Engineer: The target, a bacterial DUF2383 domain-containing protein, is: MPSSREDVKTRIDAIEESYEFFLAYAAQGLTSDQGSKSGGQLRGFLSKTETALDGLRSAFDSLVAEESLKPSDTWSDVLEVLERDASATLATVRLVSVQEGISSQLIDNLNANIHFRALLTDLFLMDELIGA

The starting nanobody, numbered sequentially rather than by an antibody scheme, is: QVQLVESGGGLVQAGGSLRLSCAASGLTFSKYNVGWFRQAPGKEREFVAAITILGRLKYADSVKGRFTISRDNSKNTQYLQMNSLKPEDTAVYYCAASRVSLLSNVVFEIYWGQGTQVTVSS

In silico complex, binder last:
Amino acid sequence: MPSSREDVKTRIDAIEESYEFFLAYAAQGLTSDQGSKSGGQLRGFLSKTETALDGLRSAFDSLVAEESLKPSDTWSDVLEVLERDASATLATVRLVSVQEGISSQLIDNLNANIHFRALLTDLFLMDELIGA
Amino acid sequence: QVQLVESGGGLVQAGGSLRLSCAASGLTFSKYNVGWFRQAPGKEREFVAAITILGRLKYADSVKGRFTISRDNSKNTQYLQMNSLKPEDTAVYYCAASRVSLLSNVVFEIYWGQGTQVTVSS
């Protein structure tokens, strides 16, 4: 098993890289992910996002415990917010993933989803707080 | 047309410092992943440092603690401050920009500068 810090950083990196791909895909104006090279990669990034989000709260709980991050109550409160945002984003990503065709417009709407944006904000805060 | 132009390379003694600059035209760095790669003679091009679209900083292990990447959006320019230089830092340094991660193997374009030579003498 990777260390808790390594696991958390890998998950944040995966979500960030996927978001960057989604921004580029949204800009292409495609009506479907089928029949294009970027569309061929899109579902891989959706899957990567799902994997990174699944168990995200538990990964942070382990990090907090492993590195004795204080104050523990304050960390727990913020991680509850992170968990809610991650769960909502995961549900949204899964719904997008099961569509037969995924247009650039659909991904643009995913990128604008308030839960996804909140998740990204949560993660940037966490990334800063836990440091390198 | 996108152009990335590096400057600030040169000859420096080990332990010294250099600051590389990369000015962009035809794209806005704040909308891109930006970074630096380097290629030493007989070696493959390797990642050095990046700033993601979301503002996260990334460094290769070999330069961590010695190099600092930054950008000035008002001048559409990114910088690589290189301290505590070693002979193994000798390479051609390339500025890069992409809509996607510079470390991912994706179909989207990566824009490259012409390169600037950095030579670190012992």
């Amino acid at each position: 098993m990777p260390s808790s810090r390594e696991d958390v950083k890998t998950r944040i990196d995966a979500i960030e890289e996927s978001y960057e791909f989604f921004l580029a895909y949204a800009a292409q104006g495609l009506t479907s992910d089928q029949g294009s090279k970027s569309g061929g990669q899109l579902r891989g990034f959706l899957s990567k996002t799902e994997t990174a989000l699944d168990g995200l709260r538990s990964a942070f709980d382990s990090l907090v415990a492993e590195e004795s991050l204080k104050p523990s109550d304050t960390w727990s409160d913020v991680l509850e917010v992170l968990e809610r945002d991650a769960s909502a984003t995961l549900a949204t990503v899964r719904l997008v993933s099961v569509q037969e065709g995924i247009s650039s417009q659909l991904i643009d709407n995913l990128n604008a989803n308030i839960h996804f944006r909140a998740l990204l904000t949560d993660l940037f805060l966490m990334d800063e707080l836990i440091g390198a | 047309q996108v152009q990335l132009v590096e400057s600030g390379g040169g000859l420096v003694q080990a332990g010294g410092s250099l600051r590389l600059s990369c000015a962009a035209s035809g794209l806005t760095f704040s909308k891109y992943n930006v970074g630096w790669f380097r290629q030493a003679p007989g070696k493959e091009r390797e990642f050095v440092a990046a700033i993601t679209i979301l503002g996260r900083l990334k460094y290769a292990d070999s330069v961590k603690g010695r190099f600092t990447i930054s950008r000035d959006n008002s001048k559409n320019t990114q910088y690589l401050q290189m301290n505590s230089l070693k002979p193994e830092d000798t390479a051609v340094y390339y500025c890069a920009a992409s809509r996607v991660s510079l470390l991912s193997n994706v179909v989207f374009e990566i824009y490259w500068g012409q390169g600037t030579q950095v030579t670190v003498s012992s």

Where do they meet?

Analyst: On the target's helices. The binder's CDR2 faces an acidic patch of D13, E16 and D127, beside Y19 and F124. CDR1 reaches target E20, and CDR3 covers target F21, A24, Q41 and F45. Every structure and change in binding here is computed, not measured.

Engineer: Each step mutates the parent, the best design so far. What about R56->H in CDR2? The arginine forms salt bridges with target D13, E16 and D127.

Analyst: Predicted affinity decreases sharply, and no reliable pose emerges. Histidine, shorter and mostly neutral, probably cannot bridge those carboxylates.

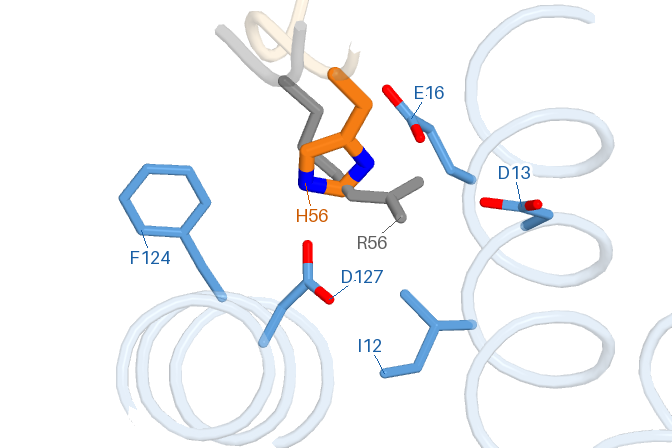
R56->H near target D13, E16 and D127, with the old side chain gray, the new one orange and target residues blue. Each close-up shows one of several predicted models, with close polar atoms joined by dashes; only those that persist from model to model count as bonds in the text.

Engineer: And I53->N, S101->R and F108->Y? I53 and S101 contact target E20, while F108 rests against target F21, A24, Q28 and S38.

Analyst: The modelled interface deteriorates badly. Without a credible pose, no single mutation can be blamed.

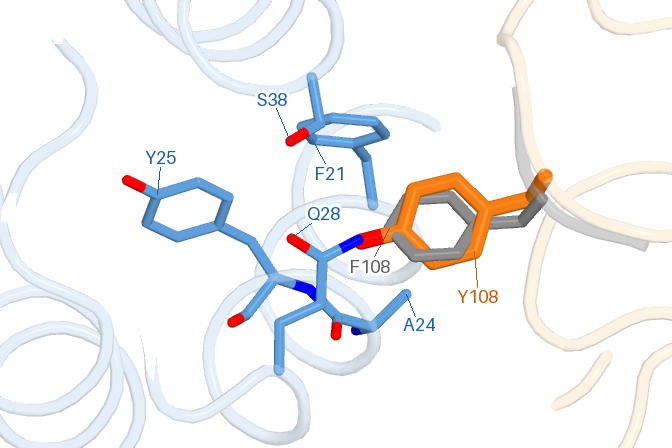
F108->Y near target F21, A24, Q28 and S38.

Engineer: T52 in CDR2 hydrogen-bonds to target E16. What does T52->I do?

Analyst: The variant is far less likely to bind, by the model, and its placement is uncertain. Isoleucine lacks the hydroxyl, so it probably leaves a greasy group against the carboxylate.

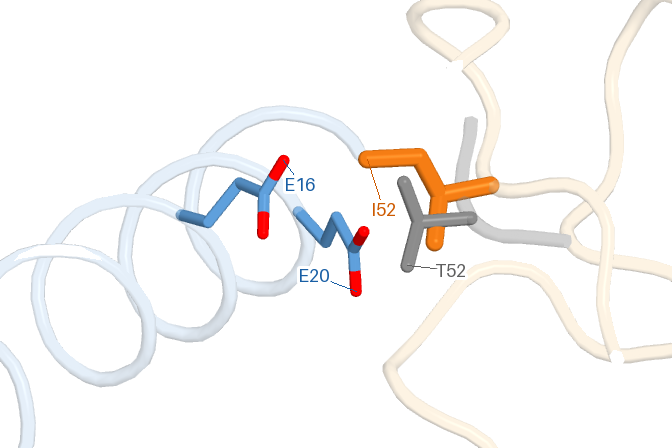
T52->I near target E16 and E20.

Engineer: How about V107->H in CDR3? The valine lies against target K37 and S38, and its backbone hydrogen-bonds to target Q41.

Analyst: Predicted affinity is about unchanged, so the parent stays. Histidine only grazes Q41, and binder N105 and V106 each lose a contact. The contacts don't explain this tolerance.

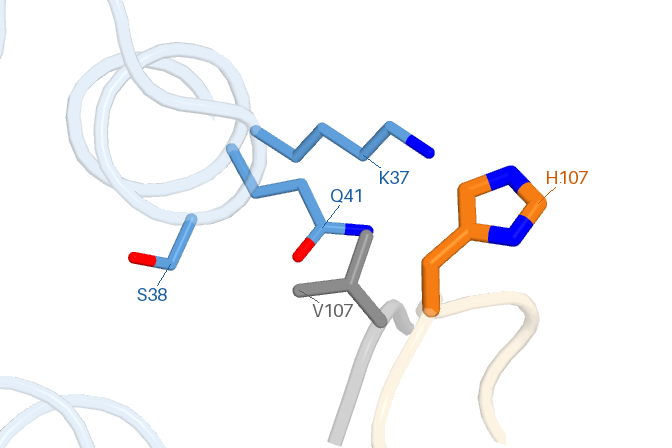
V107->H near target K37, S38 and Q41.

Engineer: Its neighbor V106 nestles against target F21, Q41 and F45. What follows from V106->T?

Analyst: The modelled interface improves greatly, making this the new parent. Threonine keeps both aromatic contacts but leaves Q41. Its valine-like shape probably preserves the fit, while the hydroxyl may suit a partly exposed spot.

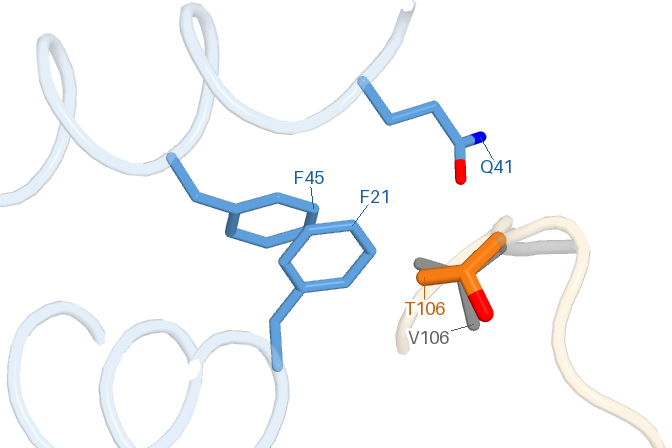
V106->T near target F21, Q41 and F45.

Engineer: What about S104->H with V107->T? S104 hydrogen-bonds to target E17, and V107 still touches target K37 and S38.

Analyst: Predicted affinity decreases. H104 hydrogen-bonds to target E17 and K48, while T107 loses S38. That lost packing may matter, though the tolerance of histidine at 107 leaves the cause unclear.

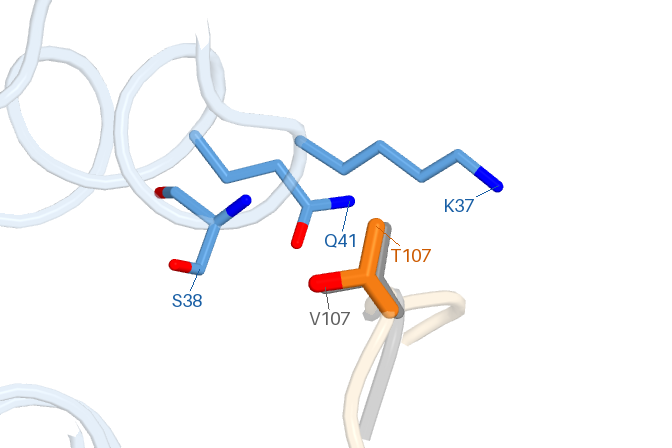
V107->T near target K37, S38 and Q41.

Engineer: Back in CDR2, L54 leans on target Y19 and F124. And L54->V?

Analyst: The modelled interface holds about level, and the parent stays. Valine keeps F124 and trades Y19 for target E16, so a smaller hydrophobe seems adequate.

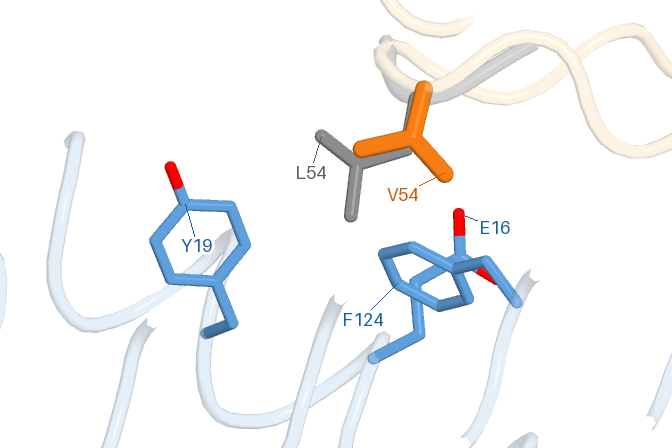
L54->V near target E16, Y19 and F124.

Engineer: Take N33->T with F108->Y. N33 in CDR1 hydrogen-bonds to target E20, and F108 covers the target's F21 and A24 patch.

Analyst: Binding becomes much less likely, by the model. T33 scarcely reaches E20, while Y108 keeps its packing and adds hydrogen bonds to target Q28 and the Y25 backbone. Either mutation could be responsible, and extra hydrogen bonds guarantee nothing.

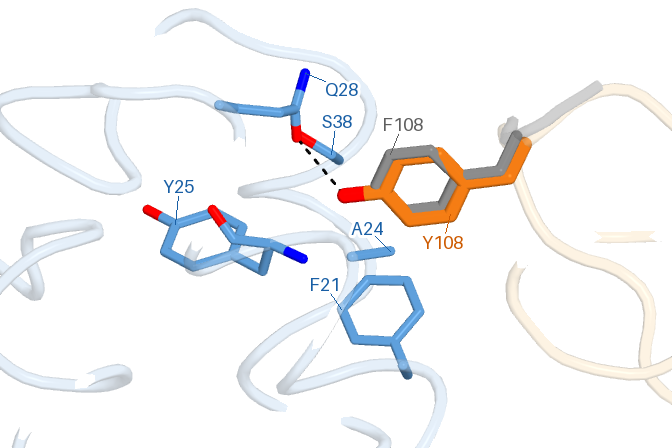
F108->Y near target F21, A24, Y25, Q28 and S38.

Engineer: What of L54->A, R56->L and T106->L? L54 and T106 touch the target's aromatic rings, and R56 pairs with its acidic patch.

Analyst: Predicted affinity decreases steeply, with no dependable pose. Losing arginine's charge is a plausible cause, as with histidine, but the other mutations may contribute.

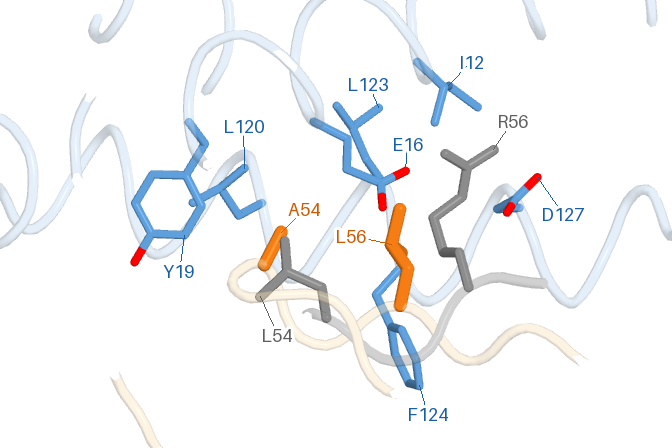
R56->L and L54->A near target E16, Y19, F124 and D127.

Engineer: Suppose N33->R replaces the asparagine that hydrogen-bonds to target E20?

Analyst: The modelled interface deteriorates. Arginine forms a salt bridge with E20, but binder K58 loses its own with target E16. The long side chain may shift CDR2.

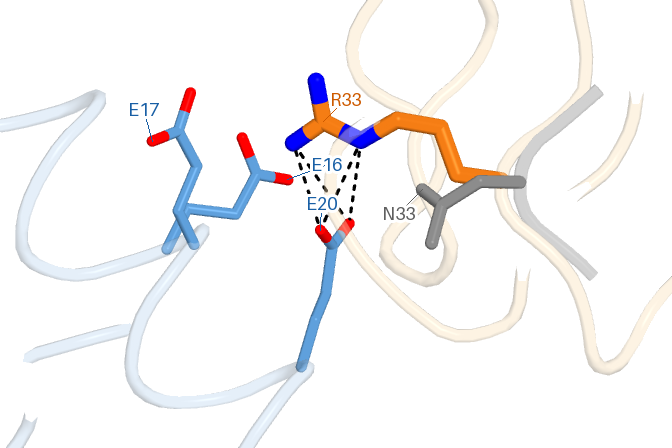
N33->R near target E16, E17 and E20.

Engineer: And N33->D with I53->K? Both old residues hydrogen-bond to target E20, I53 through its backbone.

Analyst: Predicted affinity increases, and the pair is carried forward. K53 lies against E20, and binder S101 regains a backbone hydrogen bond to it. D33 puts a like charge near E20, which the lysine may offset, but neither mutation is isolated.

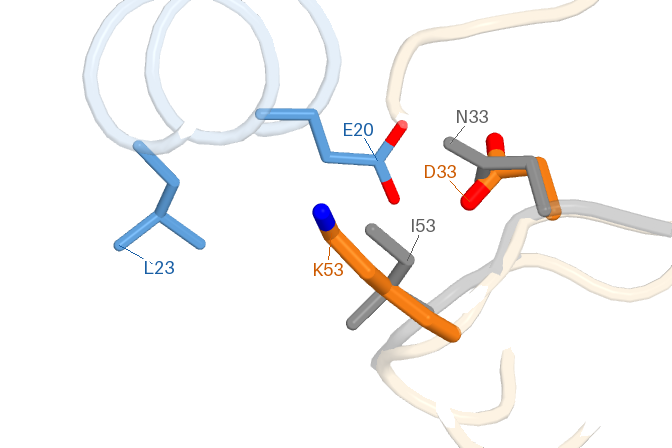
I53->K and N33->D near target E20 and L23.

Engineer: What happens with N105->S and F108->M? N105's backbone bonds to target Q41, and F108 spans target F21, A24, Q28 and S38.

Analyst: The model finds binding far less likely. S105 keeps the backbone bond, but M108 loses Q28 and S38. That points tentatively to the missing ring, since flexible methionine covers less of this surface.

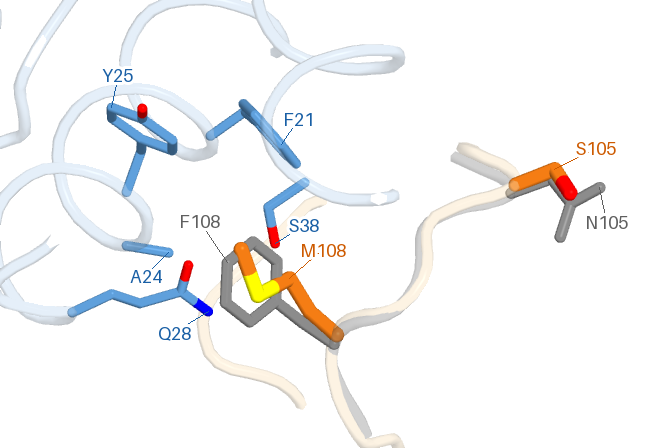
F108->M and N105->S near target F21, A24, Q28 and S38.

Engineer: V100 in CDR3 only brushes target E20, F21 and A24. How does V100->K fare?

Analyst: Predicted affinity decreases sharply, and no convincing pose remains. A long, charged side chain may not fit beside F21 and A24.

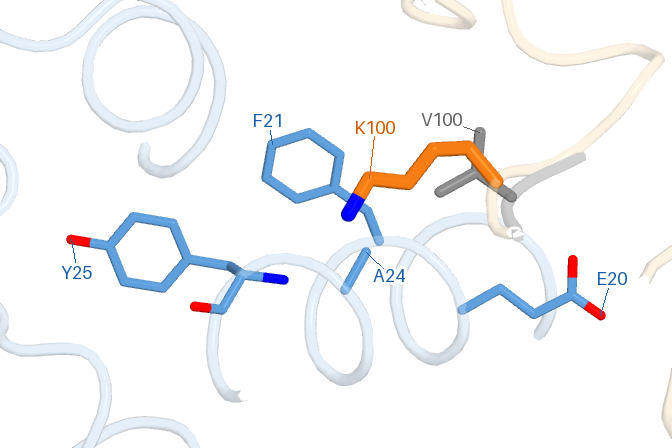
V100->K, laid onto the parent's pose, near target E20, F21 and A24.

Engineer: And T106->P, where threonine touches target F21 and F45?

Analyst: The modelled interface deteriorates severely. Proline keeps only F21. Its ring constrains the backbone and removes an amide hydrogen, which may distort the loop.

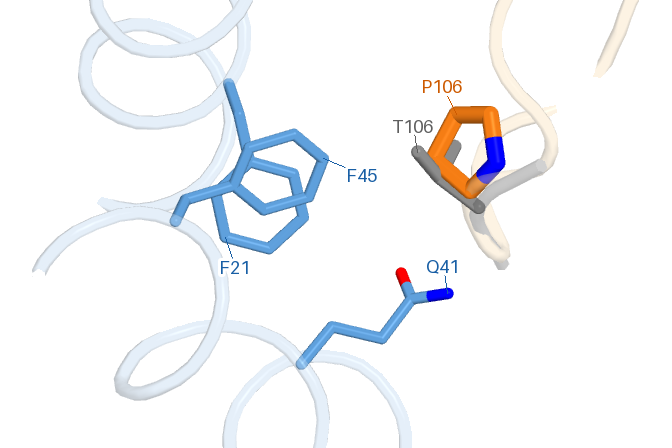
T106->P near target F21, Q41 and F45.

Engineer: Consider T52->H, R99->P and S104->T. T52 and S104 hydrogen-bond to target E16 and E17 respectively, while R99 grazes target E20.

Analyst: This variant is much less likely to bind, by the model, and has no trustworthy pose. Losing T52 again is suspect, though proline could also bend CDR3.

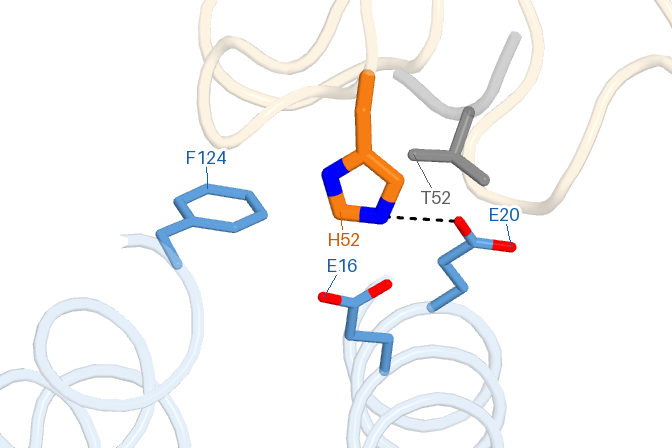
T52->H near target E16, E20 and F124.

Engineer: What about L54->F, L57->K and R99->K? L54 touches target E16, Y19 and F124, L57 has no lasting contact, and R99 skims target E20.

Analyst: The modelled interface improves, so this becomes the parent. F54 keeps leucine's contacts and adds E20, while neither lysine gains any. A broader ring among the target's aromatics is a plausible reason, though not separated from the lysines.

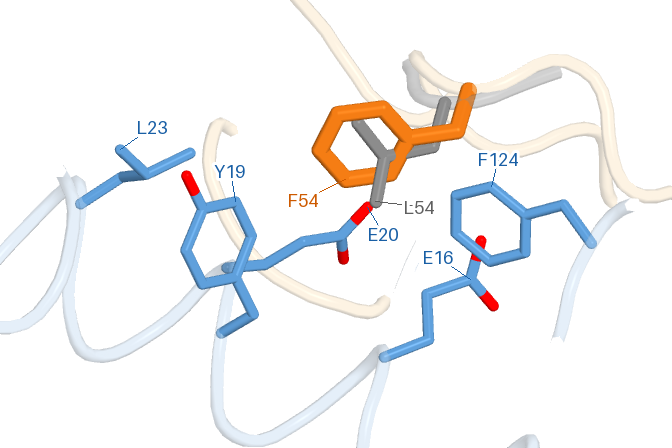
L54->F near target E16, Y19, E20 and F124.

Engineer: How about V100->G, L103->I and V107->G? V100 lightly meets target E20, F21 and A24, L103 makes no stable contact, and V107 lies on target K37 and S38.

Analyst: Predicted affinity decreases greatly. The new residues hardly reach the target, and binder T106 and F108 lose packing too. The glycines probably loosen CDR3.

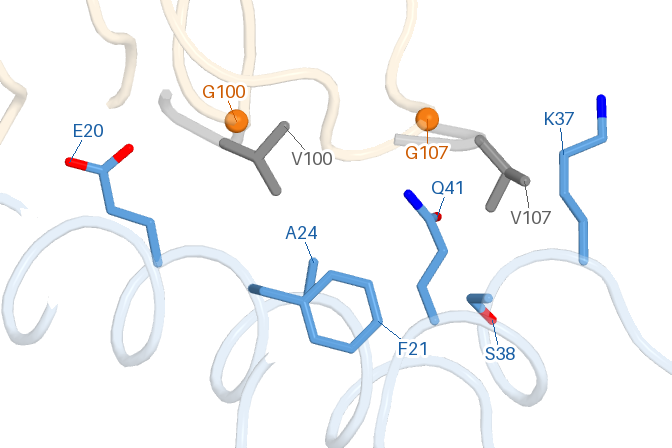
V107->G and V100->G near target E20, F21, K37 and Q41.

Engineer: And D33->N, F54->D and S104->L? D33 sits near target E20, F54 contacts target E16, Y19, E20 and F124, and S104 grazes target E17 and F45.

Analyst: Binding is far less likely, by the model, with no settled pose. Asparagine served at 33 in earlier parents, so suspicion falls more on D54, a negative charge among glutamates and aromatics, although L104 may contribute.

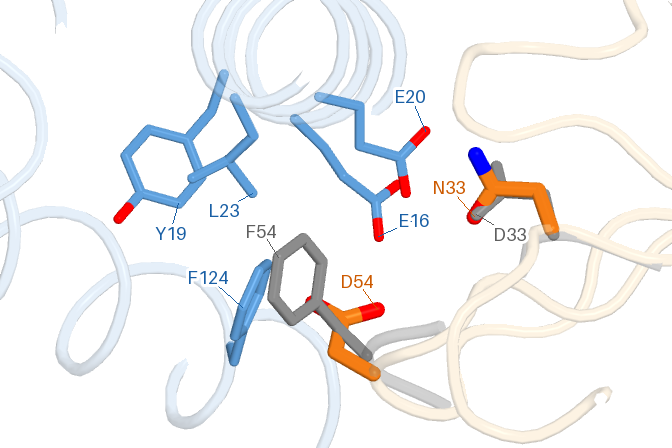
F54->D and D33->N, laid onto the parent's pose, near target E16, Y19, E20 and F124.

Engineer: Which design comes out best overall?

Analyst: The one carrying N33->D, I53->K, L54->F, L57->K, R99->K and V106->T. Its interface is confidently modelled, and its predicted affinity is far above the start's. Its sequence is: QVQLVESGGGLVQAGGSLRLSCAASGLTFSKYDVGWFRQAPGKEREFVAAITKFGRKKYADSVKGRFTISRDNSKNTQYLQMNSLKPEDTAVYYCAASKVSLLSNTVFEIYWGQGTQVTVSS

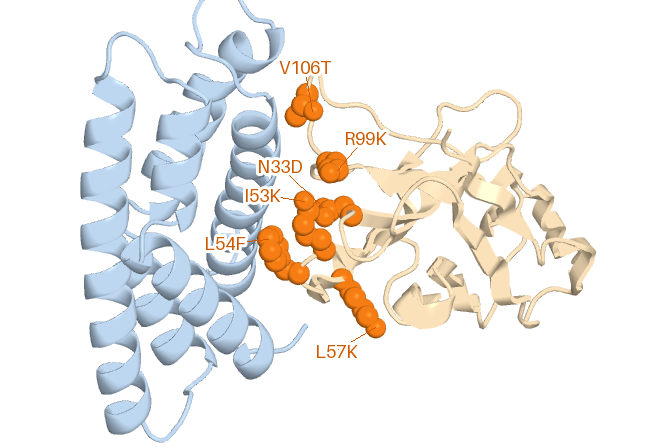
The final complex, with the target pale blue, the binder pale orange and side chains that differ from the start as orange spheres.

Engineer: So what does this target want from a binder?

Analyst: In CDR2, the predictions favor positive R56 and K58 against the target's acidic patch, a small hydroxyl at 52 for target E16, and a hydrophobe at 54 beside target Y19 and F124. Near target E20, they favor D33 and K53 as a pair.

In CDR3, they favor compact threonine at 106 against target F21 and F45, and phenylalanine at 108 across target F21, A24, Q28 and S38. Position 107 is more forgiving. They disfavor arginine at 33, lysine at 100 and proline at 106, and, less certainly, an acid at 54 or glycines at 100 and 107. A new hydrogen bond or salt bridge is no assurance of better predicted binding.